Side-chain changes in a minibinder against Staphylococcus amidophosphoribosyltransferase

The target is amidophosphoribosyltransferase from Staphylococcus, or possibly one domain of it.

Target sequence: MTKCIQCHENIFESLNAQNFYKKPSPWCAHCIEQWKVVGMTMYQRCPRCLKLLDINEEKCRDCLFLSMHYVLMNRLHCQFQYKGIMKSTIHKYKFMKDVALCKILAEQIELPKVNYDYIVPIPSPIERDKARTFNPVTTVLDYKQIQYETLLSTQLRPRQYTMGKQMRLQVDHPFEITSSIDLENKFILLVDDIYTTGITVHKAAKSLFVRKIRKFDVFTFAR

Starting minibinder sequence: SFLDNFDDEEEAFIFNFFLEVFAEPLAQIDDEGEIESLYDLFHAFYKGGDEAAFEELKRRVTQ

Computed backbone of the complex, before any changes:
């Protein structure tokens, strides 16, 4: 009577010489394969942000544009591409408010084995967390029993407008540091759910660099 | 929304990236035609690798 924690179909796995001493997987074979398919590939990607580079792109154009305005992250740690089973899982978790999917995400991801001074989640505006009834990032960290610092806050950003006469109203509020903790010369891990352009994490880091952090890495569930 | 008007998800992504990267200088520009010409330069480099467009974009956003 074992059901896959992902798809809820029955799991039919016979004991044999290769698996009798192993803990049974909570995923069916199909879902295991679906998670493998979305694993991060290493070929032809930016070594900093893992963007798949175009054939004629010698330097990552995303990082190049970010460097015009920000001190860049040292590197992104991300095990999964934002597609397939990962995309559908994050969508259900965040937007269909299926909090039970926290366990699935937590079991799939592993934070880098690097000695950071602080692990700092990227906040959501409080209004969005209230509407969702949970914070997607800290809920996963709590499940994994990872100690982190809530050093940052932000406000609900203005909605995007159509191109043209209303474009200039698309102004994000900066991140604010909400703690007096000593950040000077510290190595920070910023944690967020999805890395897309890198703007959010670099804006957050900008506030931390005002407090003289040494450098930062980023970890996300998907890229 | 603006993203709902695109037939191409990639083009919507590129435009959104432009808006986010250049939010501060764009807030100082009143002329929509100037904003559109900056986007044309951004797009020419981001998608096409036009390095002259990139240098011109840098020049215009730092004055």
């Amino acid at each position: 009577m074992t059901k896959c924690i992902q798809c809820h179909e029955n799991i039919f796995e016979s004991l044999n010489a290769q698996n009798f001493y192993k803990k049974p997987s909570p995923w069916c074979a199909h879902c295991i394969e679906q998670w493998k398919v979305v694993g991060m590939t290493m070929y032809q990607r930016c070594p900093r942000c893992l963007k798949l580079l175009d054939i004629n792109e010698e330097k990552c154009r995303d990082c190049l544009f970010l460097s015009m305005h920000y001190v860049l992250m040292n590197r992104l740690h991300c095990q999964f591409q934002y597609k397939g089973i990962m995309k559908s899982t994050i969508h259900k978790y965040k937007f269909m408010k299926d909090v039970a999917l926290c366990k699935i995400l937590a079991e799939q991801i592993e934070l880098p084995k690097v000695n950071y001074d602080y692990i700092v989640p990227i906040p959501s505006p409080i209004e969005r967390d209230k509407a969702r009834t949970f914070n997607p990032v800290t809920t996963v960290l709590d499940y994994k029993q990872i100690q982190y610092e809530t050093l940052l806050s932000t406000q609900l950003r203005p909605r995007q407008y159509t191109m043209g006469k209303q474009m200039r109203l698309q102004v994000d509020h900066p991140f604010e540091i909400t703690s007096s903790i000593d950040l000077e010369n510290k190595f920070i891990l910023l944690v967020d759910d999805i890395y897309t352009t890198g703007i959010t994490v670099h804006k957050a880091a900008k506030s931390l660099f005002v407090r003289k952090i040494r450098k930062f890495d980023v970890f996300t569930f998907a890229r | 929304s603006f993203l709902d008007n695109f037939d191409d998800e990639e083009e919507a992504f590129i435009f959104n990236f432009f808006l986010e990267v250049f939010a501060e200088p764009l807030a100082q520009i009143d002329d929509e035609g100037e904003i559109e010409s900056l986007y044309d330069l951004f797009h020419a480099f981001y998608k096409g690798g036009d390095e002259a467009a990139f240098e011109e974009l840098k020049r215009r956003v730092t004055q």

All structures and binding outcomes described here are computed predictions, and none comes from an assay.

In the first mutant, I35Y+F54M renders the binder far less potent in predicted binding. Beforehand, Ile35 in its second helix rests against target Met167, and Phe54 in its third helix covers target Leu64, Phe65 and Met68. Afterwards, the binder cannot be placed reliably. Added bulk at 35 or the loss of the ring at 54 could be responsible. The starting sequence remains the working design, on which the next mutant is built.

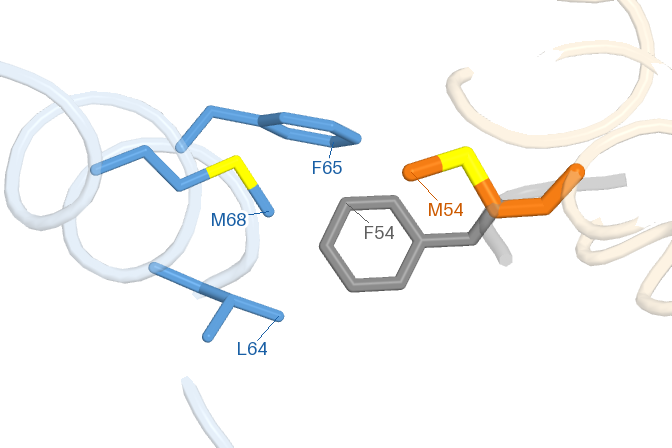
F54M is shown with the old side chain in gray, the new one in orange, and target Leu64, Phe65 and Met68 in blue. Each close-up shows one of several predicted models, with close polar atoms joined by dashes; the discussion ignores those that don't recur across predictions.

The binder is next changed by F17Y, and severe impairment of predicted binding follows. Phe17, in its first helix, lies against target Asp62, Phe65, Thr197 and Ile199, whereas the mutant has no dependable bound arrangement. Tyrosine adds only a hydroxyl, which suggests that this site lacks the room or a hydrogen-bond partner for it. Phe17 stays.

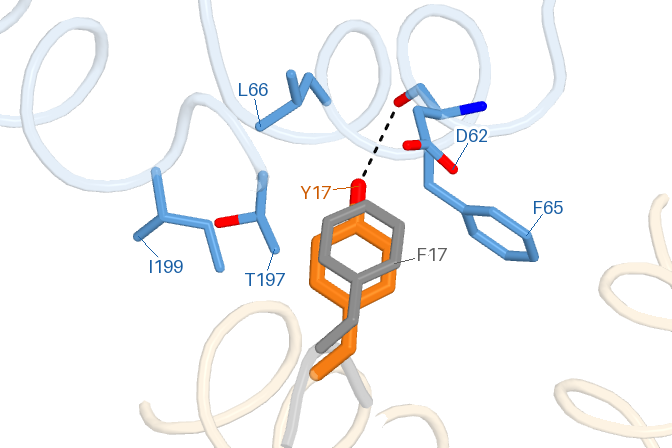
F17Y is shown among target Asp62, Phe65, Leu66, Thr197 and Ile199.

The F54W mutant is predicted to bind far worse and is dropped. Binder Phe54 fits against a hydrophobic helical surface formed by target Leu64, Phe65 and Met68, but with tryptophan no convincing complex emerges. The larger ring system probably does not fit, so aromatic character alone seems insufficient.

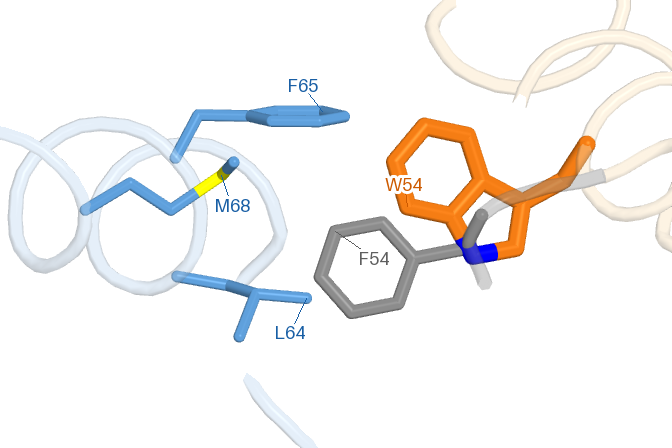
F54W is shown beside target Leu64, Phe65 and Met68.

I29W+G49W makes the binder much less potent in the prediction. Both positions lie in binder loops, where Ile29 has no lasting target contact and Gly49 only grazes target Arg61. The mutant's placement is uncertain, and these sparse contacts do not explain why. Bulky rings may disturb the loops, particularly where glycine allows an unusual backbone bend. Neither change is kept.

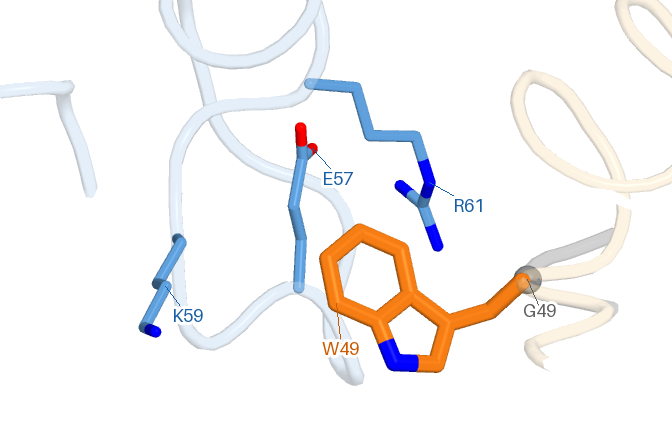
G49W is shown near target Glu57, Lys59 and Arg61.

When the binder is changed by V21M, the computed result is a large loss of binding. Val21, in its first helix, touches target Phe65 and makes a backbone hydrogen bond to target His69. The mutant yields no trustworthy binding geometry. Methionine is also hydrophobic, so its long, flexible, unbranched shape may be the difficulty. The change is discarded.

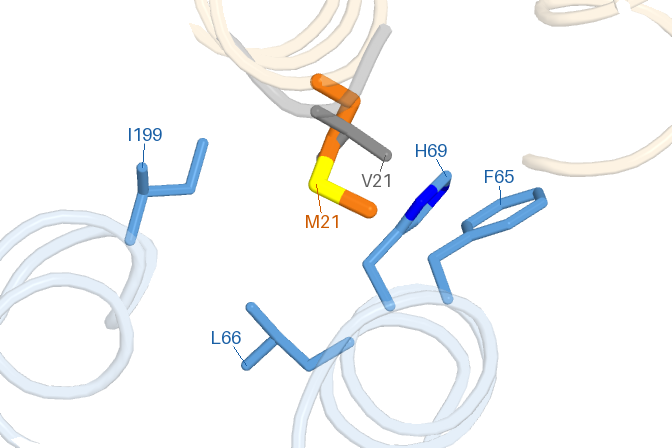
V21M is shown with target Phe65, Leu66, His69 and Ile199.

The D30H mutant shows no real gain or loss in predicted binding. Neither aspartate nor histidine at this binder loop position holds a contact with the target, which may be why removing the negative charge matters little. The working design is unchanged.

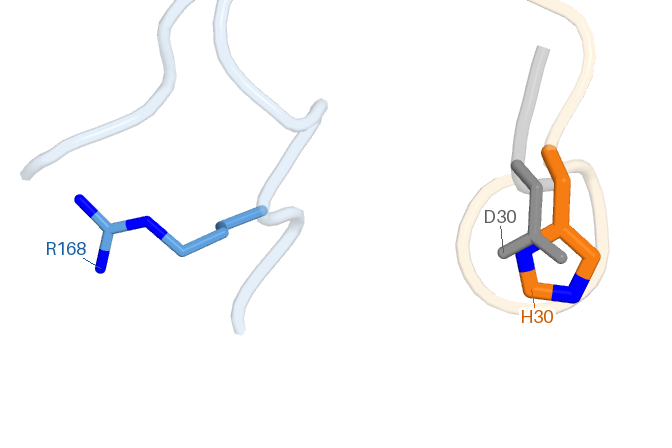
D30H is shown with target Arg168.

N16D+Y39F leaves the binder far less potent as modelled. Neither Asn16 in its first helix nor Tyr39 in its second engages the target consistently, so direct contacts do not explain why the mutant cannot be positioned with confidence. A new charge or a missing hydroxyl might unsettle the binder itself, but the effects cannot be separated. Both changes are set aside.

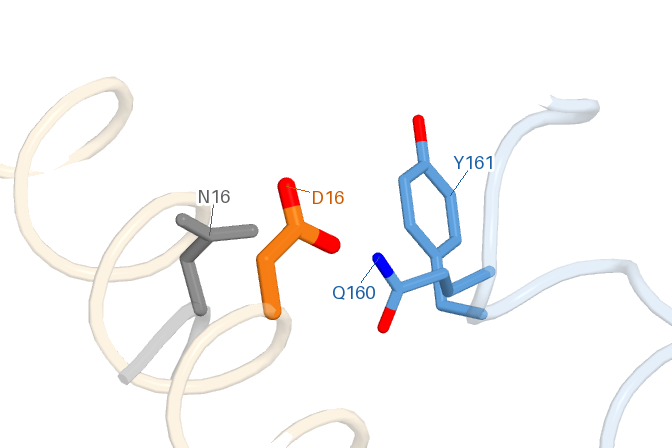
N16D is shown near target Gln160 and Tyr161.

The binder is then changed by Y46K, with little net effect on predicted binding. Tyr46, in its second helix, lies against target Arg61, Asp62 and Phe65, with a hydrogen bond to Asp62 and a backbone hydrogen bond to Arg61. Lysine keeps the backbone bond and the Phe65 contact and forms a salt bridge with Asp62, but brings its positive charge close to target Lys51. Elsewhere, binder Val21 gains target Ile199 while losing its bond to His69, and binder Phe15 leaves target Met163. These gains and losses plausibly cancel, and Tyr46 is retained.

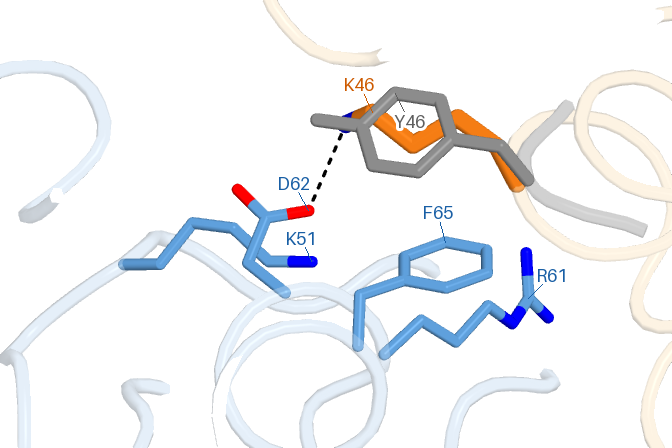
Y46K is shown with target Lys51, Arg61, Asp62 and Phe65.

The F17H+F54Y mutant is expected to bind much worse and is rejected. Both binder phenylalanines originally touch target Phe65 and nearby residues, and their replacement leaves no credible bound structure. Each change adds polarity to a largely hydrophobic contact, a likely cost, although neither can be singled out.

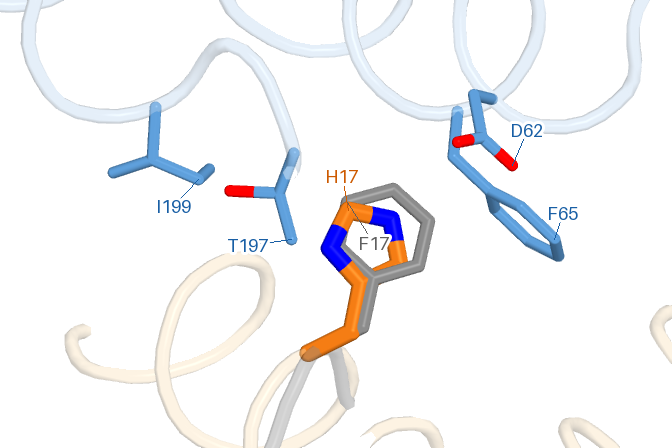
F17H is shown with target Asp62, Phe65, Thr197 and Ile199, the mutant being laid onto the earlier design's pose.

N16Q renders the binder neither appreciably more nor less potent in the prediction. Binder Asn16 has no persistent target partner, and the longer glutamine merely brushes target Arg159, apparently too lightly to matter. Asn16 remains.

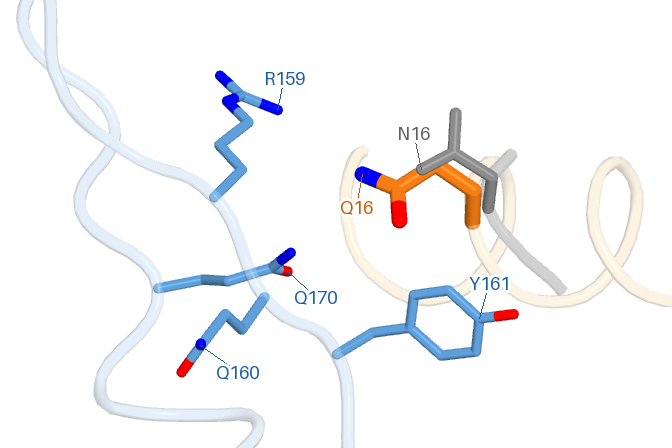
N16Q is shown near target Arg159, Gln160, Tyr161 and Gln170.

Changing the binder by V21L enhances predicted binding. Leucine preserves valine's contact with target Phe65 and the backbone hydrogen bond to His69, and also packs against target Leu66, His69 and Ile199. Binder Phe22 gains contact with His69, while binder Phe17 loses Phe65. Leucine branches one carbon farther from the backbone than valine, and seems to fill this space without methionine's flexibility. V21L enters the working design.

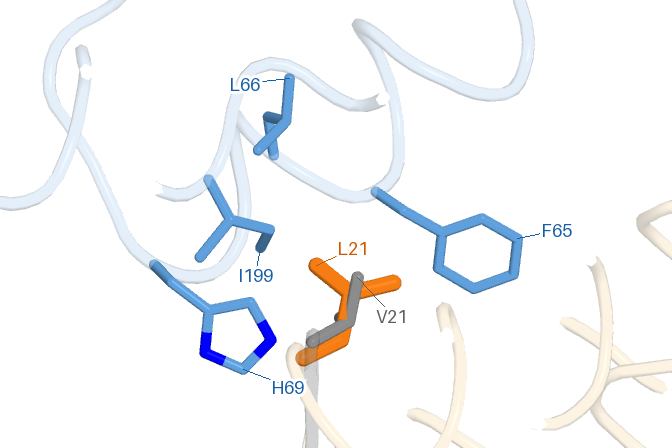
V21L is shown among target Phe65, Leu66, His69 and Ile199.

The A12E mutant is computed to bind about as well as the working design. This position in the binder's first helix makes no sustained target contact as either alanine or glutamate, so the new charge presumably faces solvent. It is not carried forward.

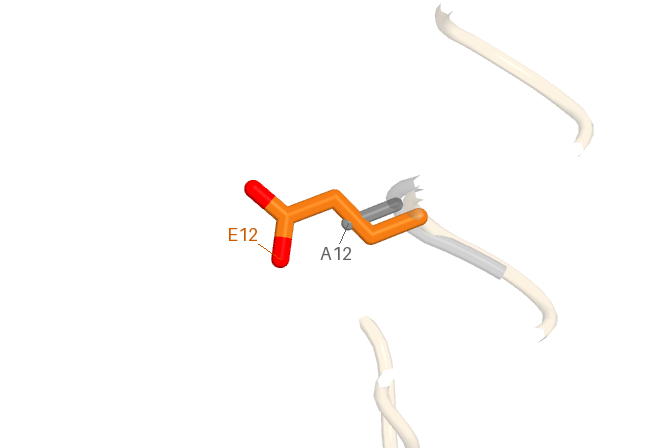
A12E is shown with no target residue close enough to draw.

L21I makes the binder less potent in predicted binding. Isoleucine keeps leucine's contacts with target Phe65, Leu66 and Ile199 and the backbone hydrogen bond to His69, but no longer packs against that histidine. Binder Phe17 regains target Phe65. Isoleucine, like valine, branches next to the backbone, and since it matches leucine in size, shape is the likely distinction. Leu21 stays.

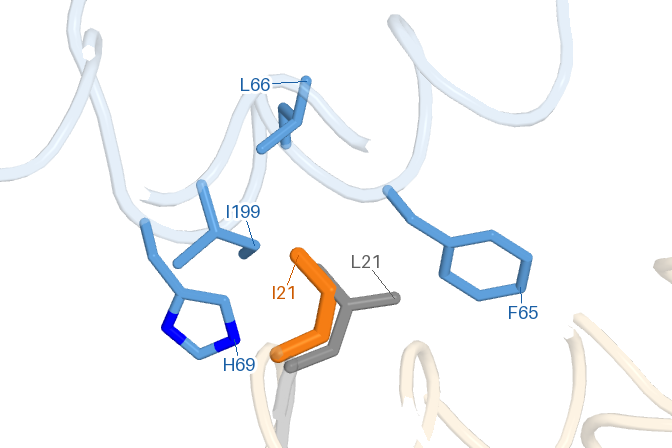
L21I is shown among target Phe65, Leu66, His69 and Ile199.

The binder is changed by L3F+P25H, and stronger predicted binding follows. In its first helix, Leu3 touches target Met163 and Arg168, whereas Phe3 has no stable target contact, and neither does Pro25 or His25. The gains appear elsewhere: binder Leu19 exchanges target Tyr161 for Leu169, binder Ala23 meets target Val171, and binder Ala27 meets target Tyr161. Replacing proline, which cannot donate a helical backbone hydrogen bond, may let the helix settle differently, but neither change is tested alone. Both join the working design.

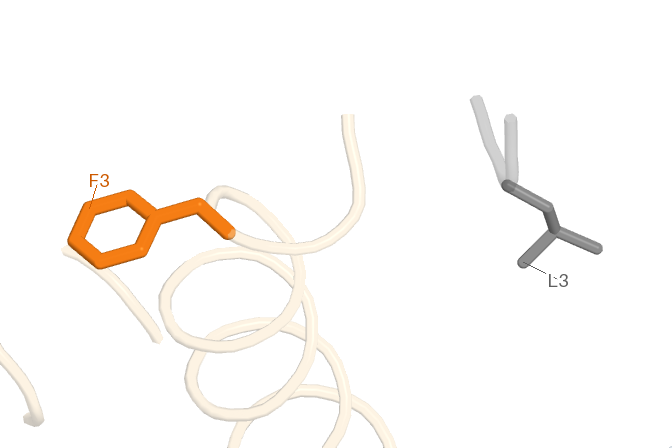
L3F is shown with the old binder laid onto the new pose and no target residue near enough to draw.

The F22N+E24D mutant is predicted to bind far worse and is dropped. In the binder's first helix, Phe22 spans target Phe65, Met68 and His69, whereas Asn22 scarcely reaches His69. Position 24 has no regular target partner before or after. The binder shifts: its Glu20 loses target Ile199, its Leu21 loses the backbone bond to His69, and its Ala23 loses Val171, although its Leu19 regains Tyr161. Removal of the aromatic ring is the likelier cause, though E24D may contribute.

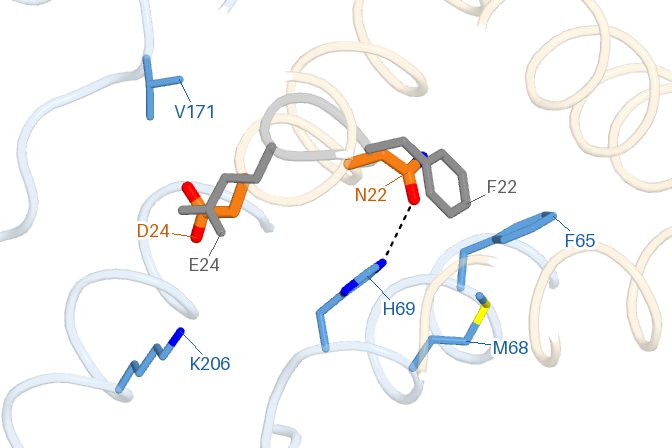
F22N+E24D is shown with target Phe65, Met68, His69, Val171 and Lys206.

The best design overall carries L3F+V21L+P25H. It is predicted to bind far better than the starting minibinder, and its interface is modelled with confidence.

Final sequence: SFFDNFDDEEEAFIFNFFLELFAEHLAQIDDEGEIESLYDLFHAFYKGGDEAAFEELKRRVTQ

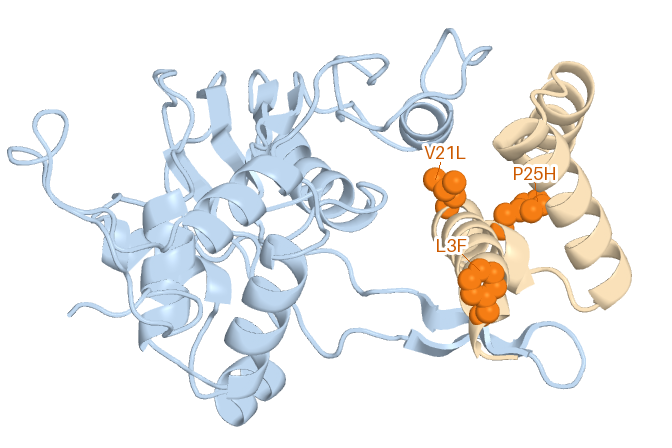
The whole final complex is shown with the target in pale blue, the binder in pale orange, and the side chains that differ from the start as orange spheres.

Against this target, the predictions favor a binder that surrounds target Phe65 and its helical neighbors Leu64, Leu66 and Met68 with hydrophobic side chains, here binder Leu21, Phe22, Phe42, Phe45, Phe54 and Leu57. Beside them, binder Phe13, Phe17 and Glu20 cover target Thr197 and Ile199. Binder Tyr46 hydrogen-bonds to target Arg61 and Asp62, and lysine serves about equally there. Another patch, formed by target Tyr161, Met163, Met167, Leu169 and Val171, takes the nonpolar binder residues Phe15, Leu19, Ala23, Leu26, Ala27 and Ile35. Its modelled contacts change with the favored pair L3F+P25H, although neither new residue holds on to the target.

Within this arrangement, the predictions favor closely matched shapes: leucine over valine, isoleucine and especially methionine at binder position 21, and phenylalanine at 17, 54 and probably 22. They argue against a hydroxyl at 17 and a larger ring at 54. Less certainly, because the changes come in pairs, they also disfavor a small polar residue at 22, tryptophans at loop positions 29 and 49, and the combinations I35Y+F54M, F17H+F54Y and N16D+Y39F.